Interviewer: The target is an ArsR family transcriptional regulator from Haloferacales.

Its sequence is: MSNPTTAQSDIGESLGHTLKDPAQSGILSVLIREAGYELNPSRICKQAGLDLETFYENIDELEESGLVQYTYIVGNGPVYEVDRSNLSSAIEALA

The starting minibinder is: MSREALEALIVILGEMINFSKRELSKIQQKGRPSGEDRGRARRHKISIVKHKAMKAATERALAAL

All structures and binding effects here are computed rather than measured, so they may be mistaken.

Would the binder mutations E4R/E15R/K50F strengthen its grip on the target?

Designer: No, the predicted grip is far weaker, with no reliable bound pose. In the starting binder, Glu15 lies against target Ile32 and Arg33, Lys50 forms a salt bridge with target Glu92, and Glu4 grazes target Leu19. Removing that bridge and putting a positive charge beside Arg33 could both contribute.

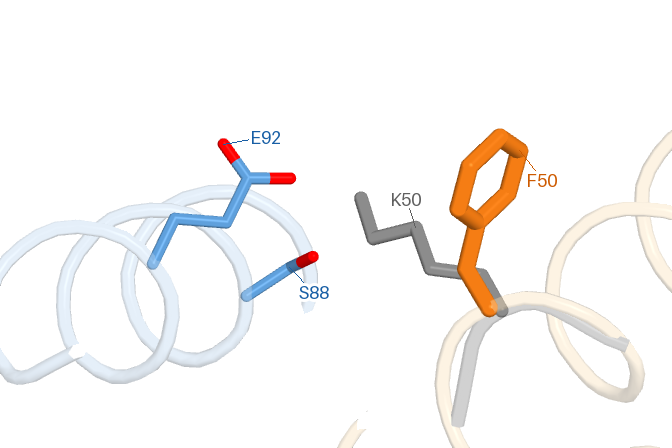
K50F is overlaid on the earlier pose, with the old side chain gray, the new one orange, and target Ser88 and Glu92 blue. Throughout, dashed lines are the polar contacts of just the one model drawn; the discussion ignores those that don't recur across predictions.

Interviewer: Explain what A8V/F19D/H51N does to binding.

Designer: It severely impairs predicted binding, leaving the binder's placement uncertain. Binder Ala8 originally meets target Leu19, Phe19 rests against target Ala35 and Arg84, and His51 has no stable partner. Trading an aromatic ring for a small, charged aspartate may cost packing, but the mutations' effects cannot be separated.

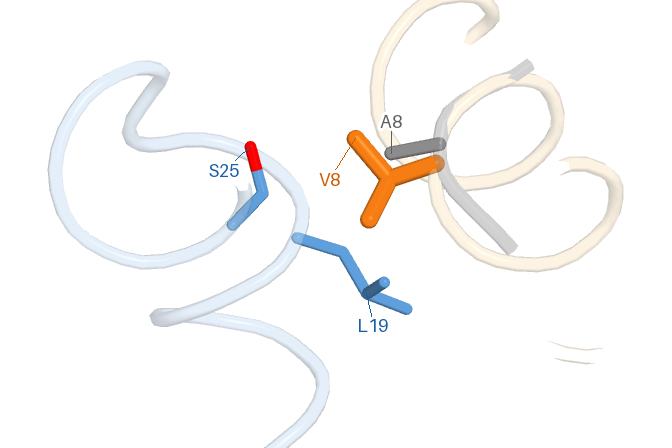
A8V is overlaid on the earlier pose beside target Leu19 and Ser25.

Interviewer: Is E4L/L9I/K50L better, worse or the same for binding?

Designer: Much worse in the prediction, and no convincing complex emerges. Binder Leu9, and marginally Glu4, originally touch target Leu19. Isoleucine branches closer to the backbone and may fit differently there, while leucine at 50 cannot pair with the charge of target Glu92.

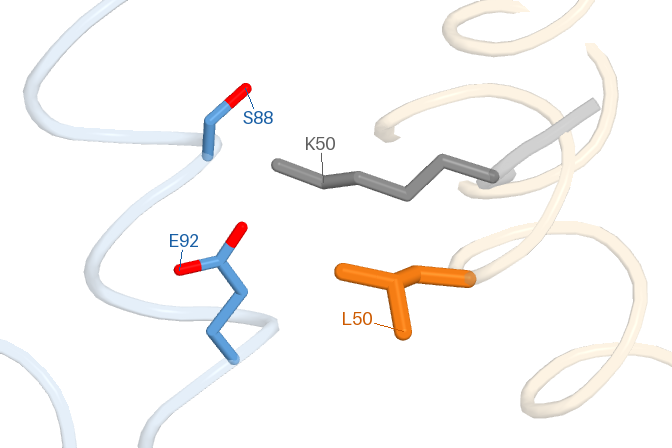
K50L is shown with target Ser88 and Glu92.

Interviewer: True or false: M1Q/S2Q/A5L changes binding very little.

Designer: False; modelled binding deteriorates sharply, without a dependable pose. Beforehand, binder Met1 brushes target Leu19 and Leu94, Ser2 has no lasting contact, and Ala5 sits against target Leu19. A larger residue at 5 might crowd that spot. The starting sequence remains the working design.

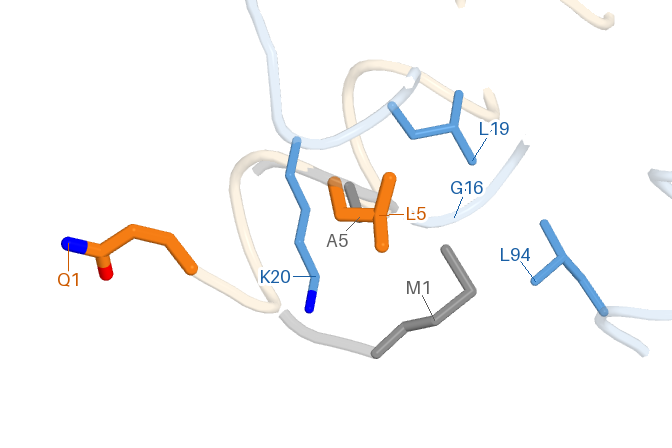
A5L and M1Q are overlaid on the earlier pose near target Gly16, Leu19, Lys20 and Leu94.

Interviewer: Say whether M16L hurts or helps.

Designer: It helps predicted binding, and the working design now carries it. Met16, in the binder's first helix, contacts target Ile32, Leu87 and Ile91, and leucine keeps the first two. The contacts alone don't explain the gain, though a less flexible hydrophobic side chain may settle into this patch at lower cost.

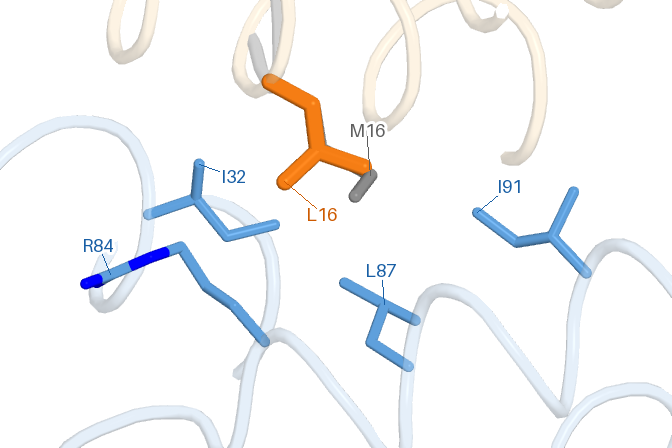
M16L is shown among target Ile32, Arg84, Leu87 and Ile91.

Interviewer: Would adding L9A/I12L/R40Y strengthen the grip?

Designer: No, it is expected to weaken greatly, and the binder has no clear placement. In the working design, Leu9 meets target Leu19, Ile12 meets target Leu28, and Arg40 has no steady partner. Two hydrophobic contacts are altered together, so either could matter.

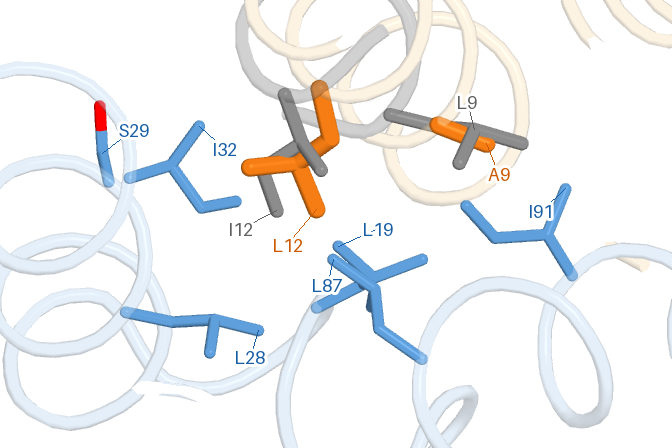
I12L and L9A are shown with target Leu19, Leu28, Ile32 and nearby residues.

Interviewer: Explain what H51L does.

Designer: It strongly impairs computed binding. Neither histidine nor leucine at this second-helix position holds a target contact. Elsewhere, binder Lys50 loses a hydrogen bond to target Ser88, and binder Met54 leaves target Glu92, suggesting an indirect effect on how the helix sits.

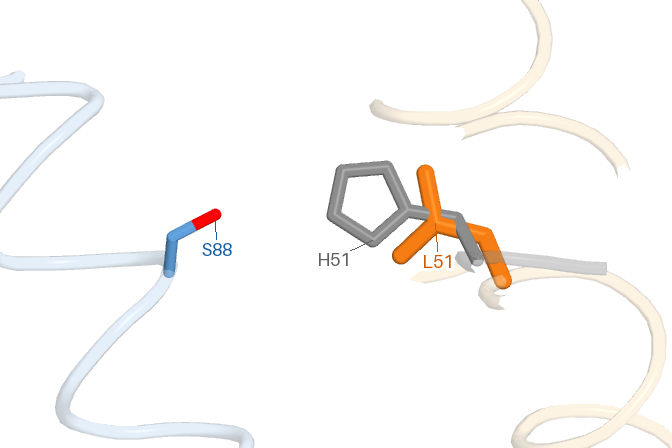
H51L is shown with target Ser88.

Interviewer: Is L9A alone better, worse or the same as the working design?

Designer: Far worse, by prediction, with no trustworthy pose. Alanine lacks most of the hydrophobic surface that binder Leu9 presents to target Leu19. With the mutation isolated, it is reasonable to infer that this contact helps anchor the first helix.

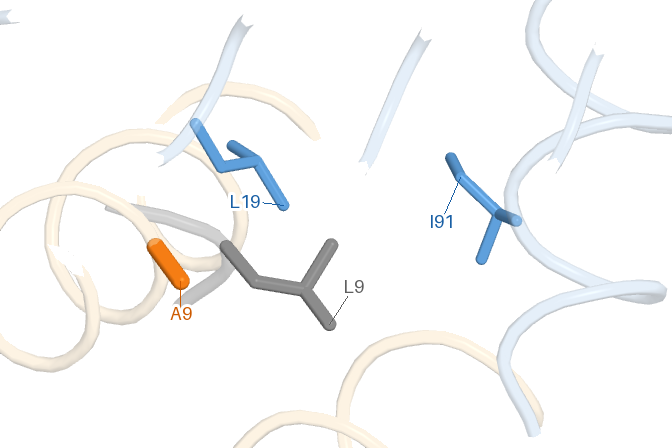
L9A is shown with target Leu19 and Ile91.

Interviewer: True or false: I12L/D37E/R40Y makes little difference.

Designer: False; predicted binding falls steeply. Binder Leu12 keeps the contact with target Leu28 and adds Ile32, while positions 37 and 40 have no stable contacts before or after. Binder Arg22 gains a hydrogen bond to the target's Ile32 backbone, but Met54 loses target Glu92. New contacts do not guarantee a better design.

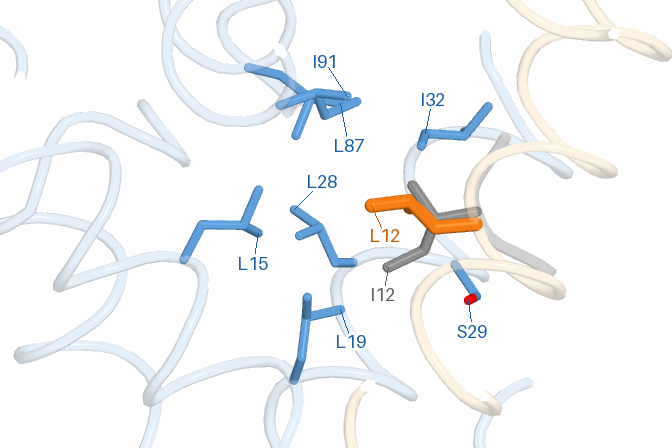
I12L is shown with target Leu19, Leu28, Ile32, Ile91 and their neighbours.

Interviewer: Does I12L by itself hurt or help?

Designer: It hurts modelled binding badly. Binder residue 12 trades target Leu28 for Ile32, and Met54 again parts from target Glu92. Leucine and isoleucine are the same size, so their different branching probably matters in this setting.

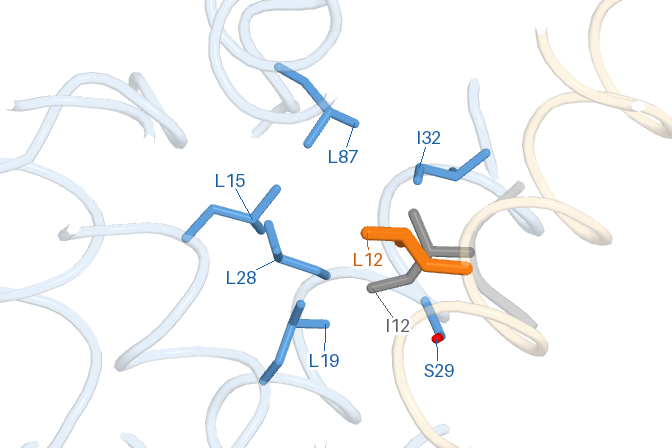
I12L is shown with target Leu15, Leu19, Leu28, Ser29, Ile32 and Leu87.

Interviewer: Would E15H tighten the grip?

Designer: No, the computed grip is much looser. In the working design, Glu15 lies against target Ile32 and Arg33 and forms a salt bridge with that arginine. Histidine touches both and adds target Ser29, but the bridge disappears, as does binder Met54's contact with target Glu92. The missing negative charge is a likely cause.

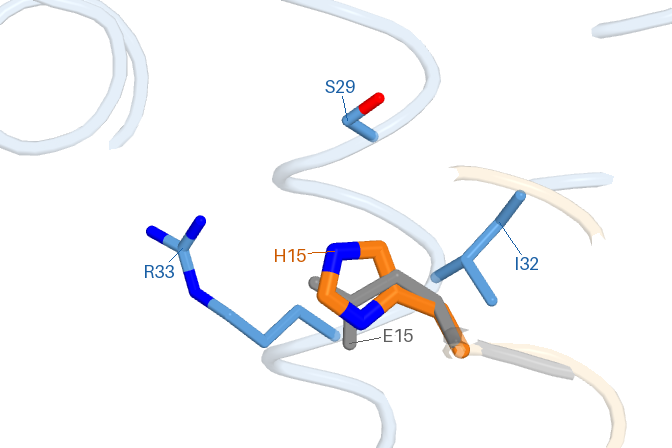
E15H is shown with target Ser29, Ile32 and Arg33.

Interviewer: Explain what R40Y does alone.

Designer: It leaves predicted binding about unchanged and is not kept. Where the binder's arginine has no steady contact, tyrosine just reaches target Arg84. Binder Arg22 also gains a hydrogen bond to the target's Ile32 backbone, with no evident net benefit.

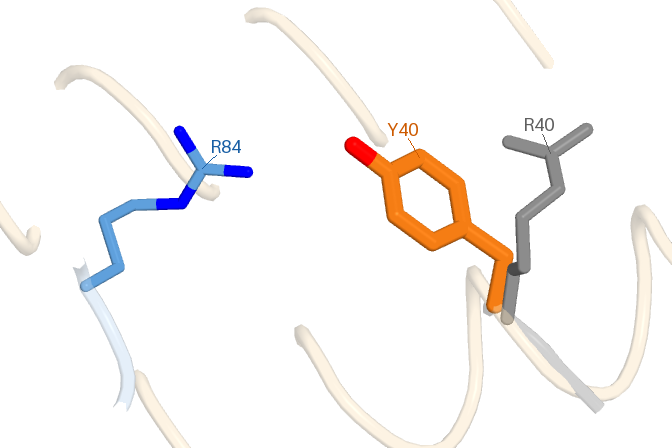
R40Y is shown with target Arg84.

Interviewer: Is E15L better, worse or the same?

Designer: Much worse in the model. Like histidine, leucine contacts target Ser29, Ile32 and Arg33 but loses glutamate's salt bridge. That supports the inference that packing here cannot make up for the charge pairing with Arg33.

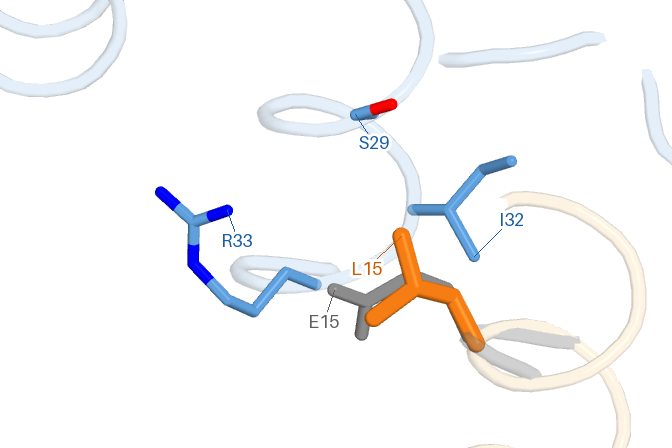
E15L is shown with target Ser29, Ile32 and Arg33.

Interviewer: True or false: L9Y/E15K/F19L hardly changes binding.

Designer: False; expected binding deteriorates greatly, and the pose is unresolved. The mutations alter binder Leu9 against target Leu19, Glu15 against target Ile32 and Arg33, and Phe19 against target Ala35 and Arg84. Lysine could repel Arg33, although either change in shape might also be costly.

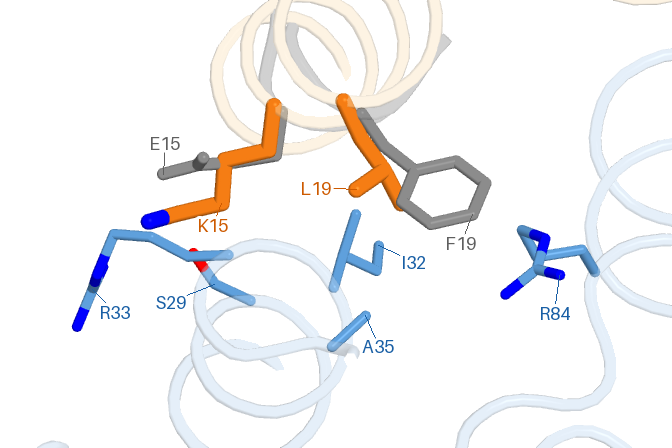
E15K and F19L are overlaid on the earlier pose near target Ser29, Ile32, Arg33, Ala35 and Arg84.

Interviewer: Say whether E15W hurts or helps.

Designer: It hurts predicted binding severely, leaving no credible pose. Tryptophan cannot replace glutamate's salt bridge to target Arg33, and its bulk may be hard to accommodate beside target Ile32.

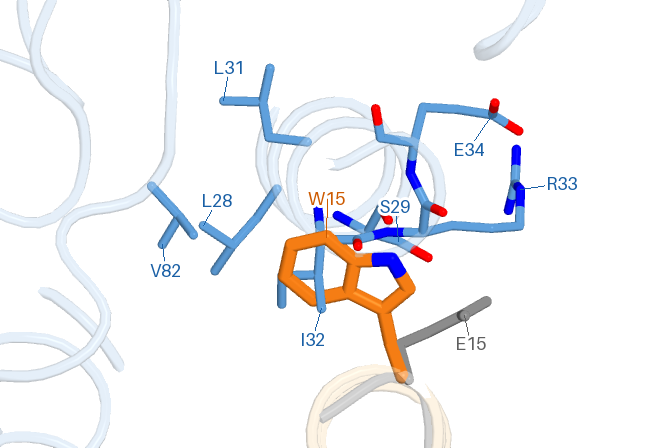
E15W is overlaid on the earlier pose near target Ser29, Ile32, Arg33 and surrounding residues.

Interviewer: Would I12L/R40Y/H51L strengthen the grip?

Designer: Yes, predicted binding strengthens, and all three join M16L in the working design. The pose shifts. Where binder Ile12 meets target Leu28, Leu12 nestles among target Leu19, Ser25, Leu28 and Ser29. Two previously unengaged binder positions find partners: Tyr40 lies against target Ser88 and hydrogen-bonds to it, while Leu51 makes a hydrophobic contact with target Ile91.

Binder Ala5 and Ala8 move from target Leu19 to Pro22, joined there by Glu4, and binder Leu13 leaves target Ile91. Individually, I12L and H51L are strongly unfavourable and R40Y is neutral, so the benefit seems to depend on a combination that supports the shifted pose.

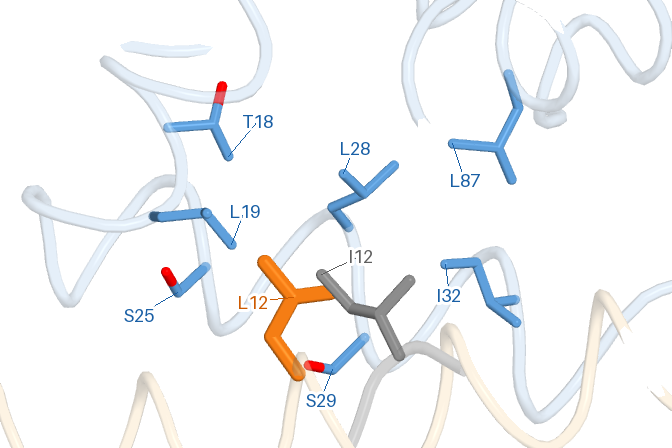
I12L is shown with target Leu19, Ser25, Leu28, Ser29 and their neighbours.

Interviewer: Explain what L9Y/L16E/R22L does to that design.

Designer: It greatly impairs modelled binding and gives a different pose. Binder residue 9 leaves target Leu19 for Ile32, Arg84, Leu87 and Ile91, with hydrogen bonds to Arg84 and Ser88. Binder residue 16 exchanges packing against target Leu87 and Ile91 for a salt bridge with Arg84, and residue 22 loses its hydrogen bond to the target's Ile32 backbone. The new interactions apparently fail to repay what is lost.

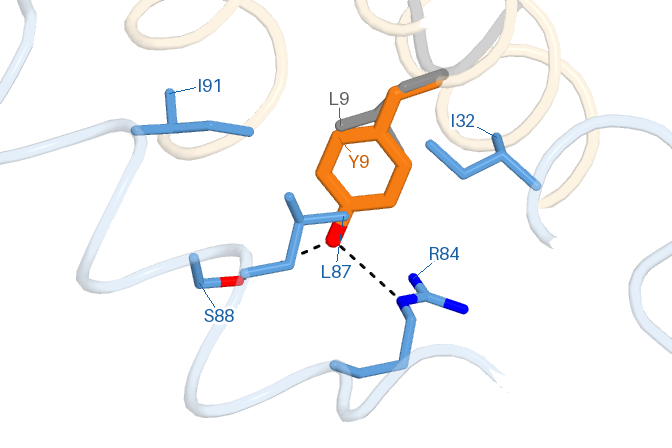
L9Y is shown with the old binder overlaid on the new pose, near target Ile32, Arg84, Leu87, Ser88 and Ile91.

Interviewer: Is L12H/S20M/K50I better, worse or the same as the working design?

Designer: Far worse, as computed, with no settled pose. Beforehand, binder Leu12 sits among target Leu19, Ser25, Leu28 and Ser29, Ser20 skims target Ile91, and Lys50 rests against target Ala95. Polar histidine may suit the space between those leucines poorly, though its effect is not isolated.

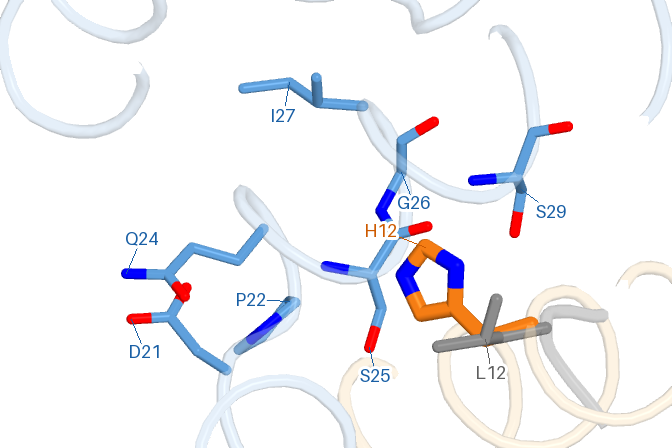
L12H is overlaid on the earlier pose near target Pro22, Ser25, Ser29 and adjacent residues.

Interviewer: Which design is best overall?

Designer: The one carrying I12L/M16L/R40Y/H51L. It is predicted to bind far better than the start, with a confidently modelled interface.

Its sequence is: MSREALEALIVLLGELINFSKRELSKIQQKGRPSGEDRGYARRHKISIVKLKAMKAATERALAAL

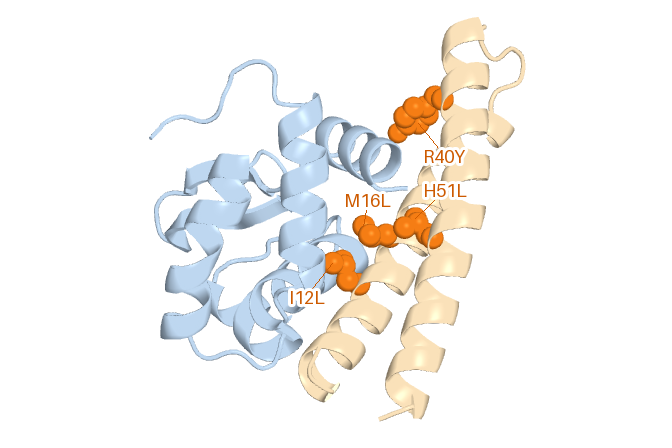
The whole final complex shows the target in pale blue and the binder in pale orange, with side chains that differ from the start as orange spheres.

Interviewer: What does this target want from a binder?

Designer: The predictions favour a closely fitted hydrophobic face on the first helix: Leu9 against target Leu19, Leu12 between target Leu19 and Leu28, and Leu16 and aromatic Phe19 against target Leu87 and Ile91. Small alanines at binder positions 5 and 8 meet target Pro22. On the second helix, Leu51 and Met54 cover target Ile91 and Leu94, while Tyr40 and His44 hydrogen-bond to target Ser88. Leu12, Tyr40 and Leu51 are favoured as a set.

Around that face, the predictions favour charged side chains. Binder Glu23 pairs with target Arg84, Arg43 pairs with target Glu92, and Arg22 hydrogen-bonds to the target's Ile32 backbone. Glutamate at binder position 15, beside target Arg33, beats every replacement tried, although the final pose shows packing there without the salt bridge.

They argue against shrinking binder Leu9 to alanine or replacing Glu15 and, less certainly because those mutations come in groups, against putting polar or charged residues at binder positions 12, 16 and 19.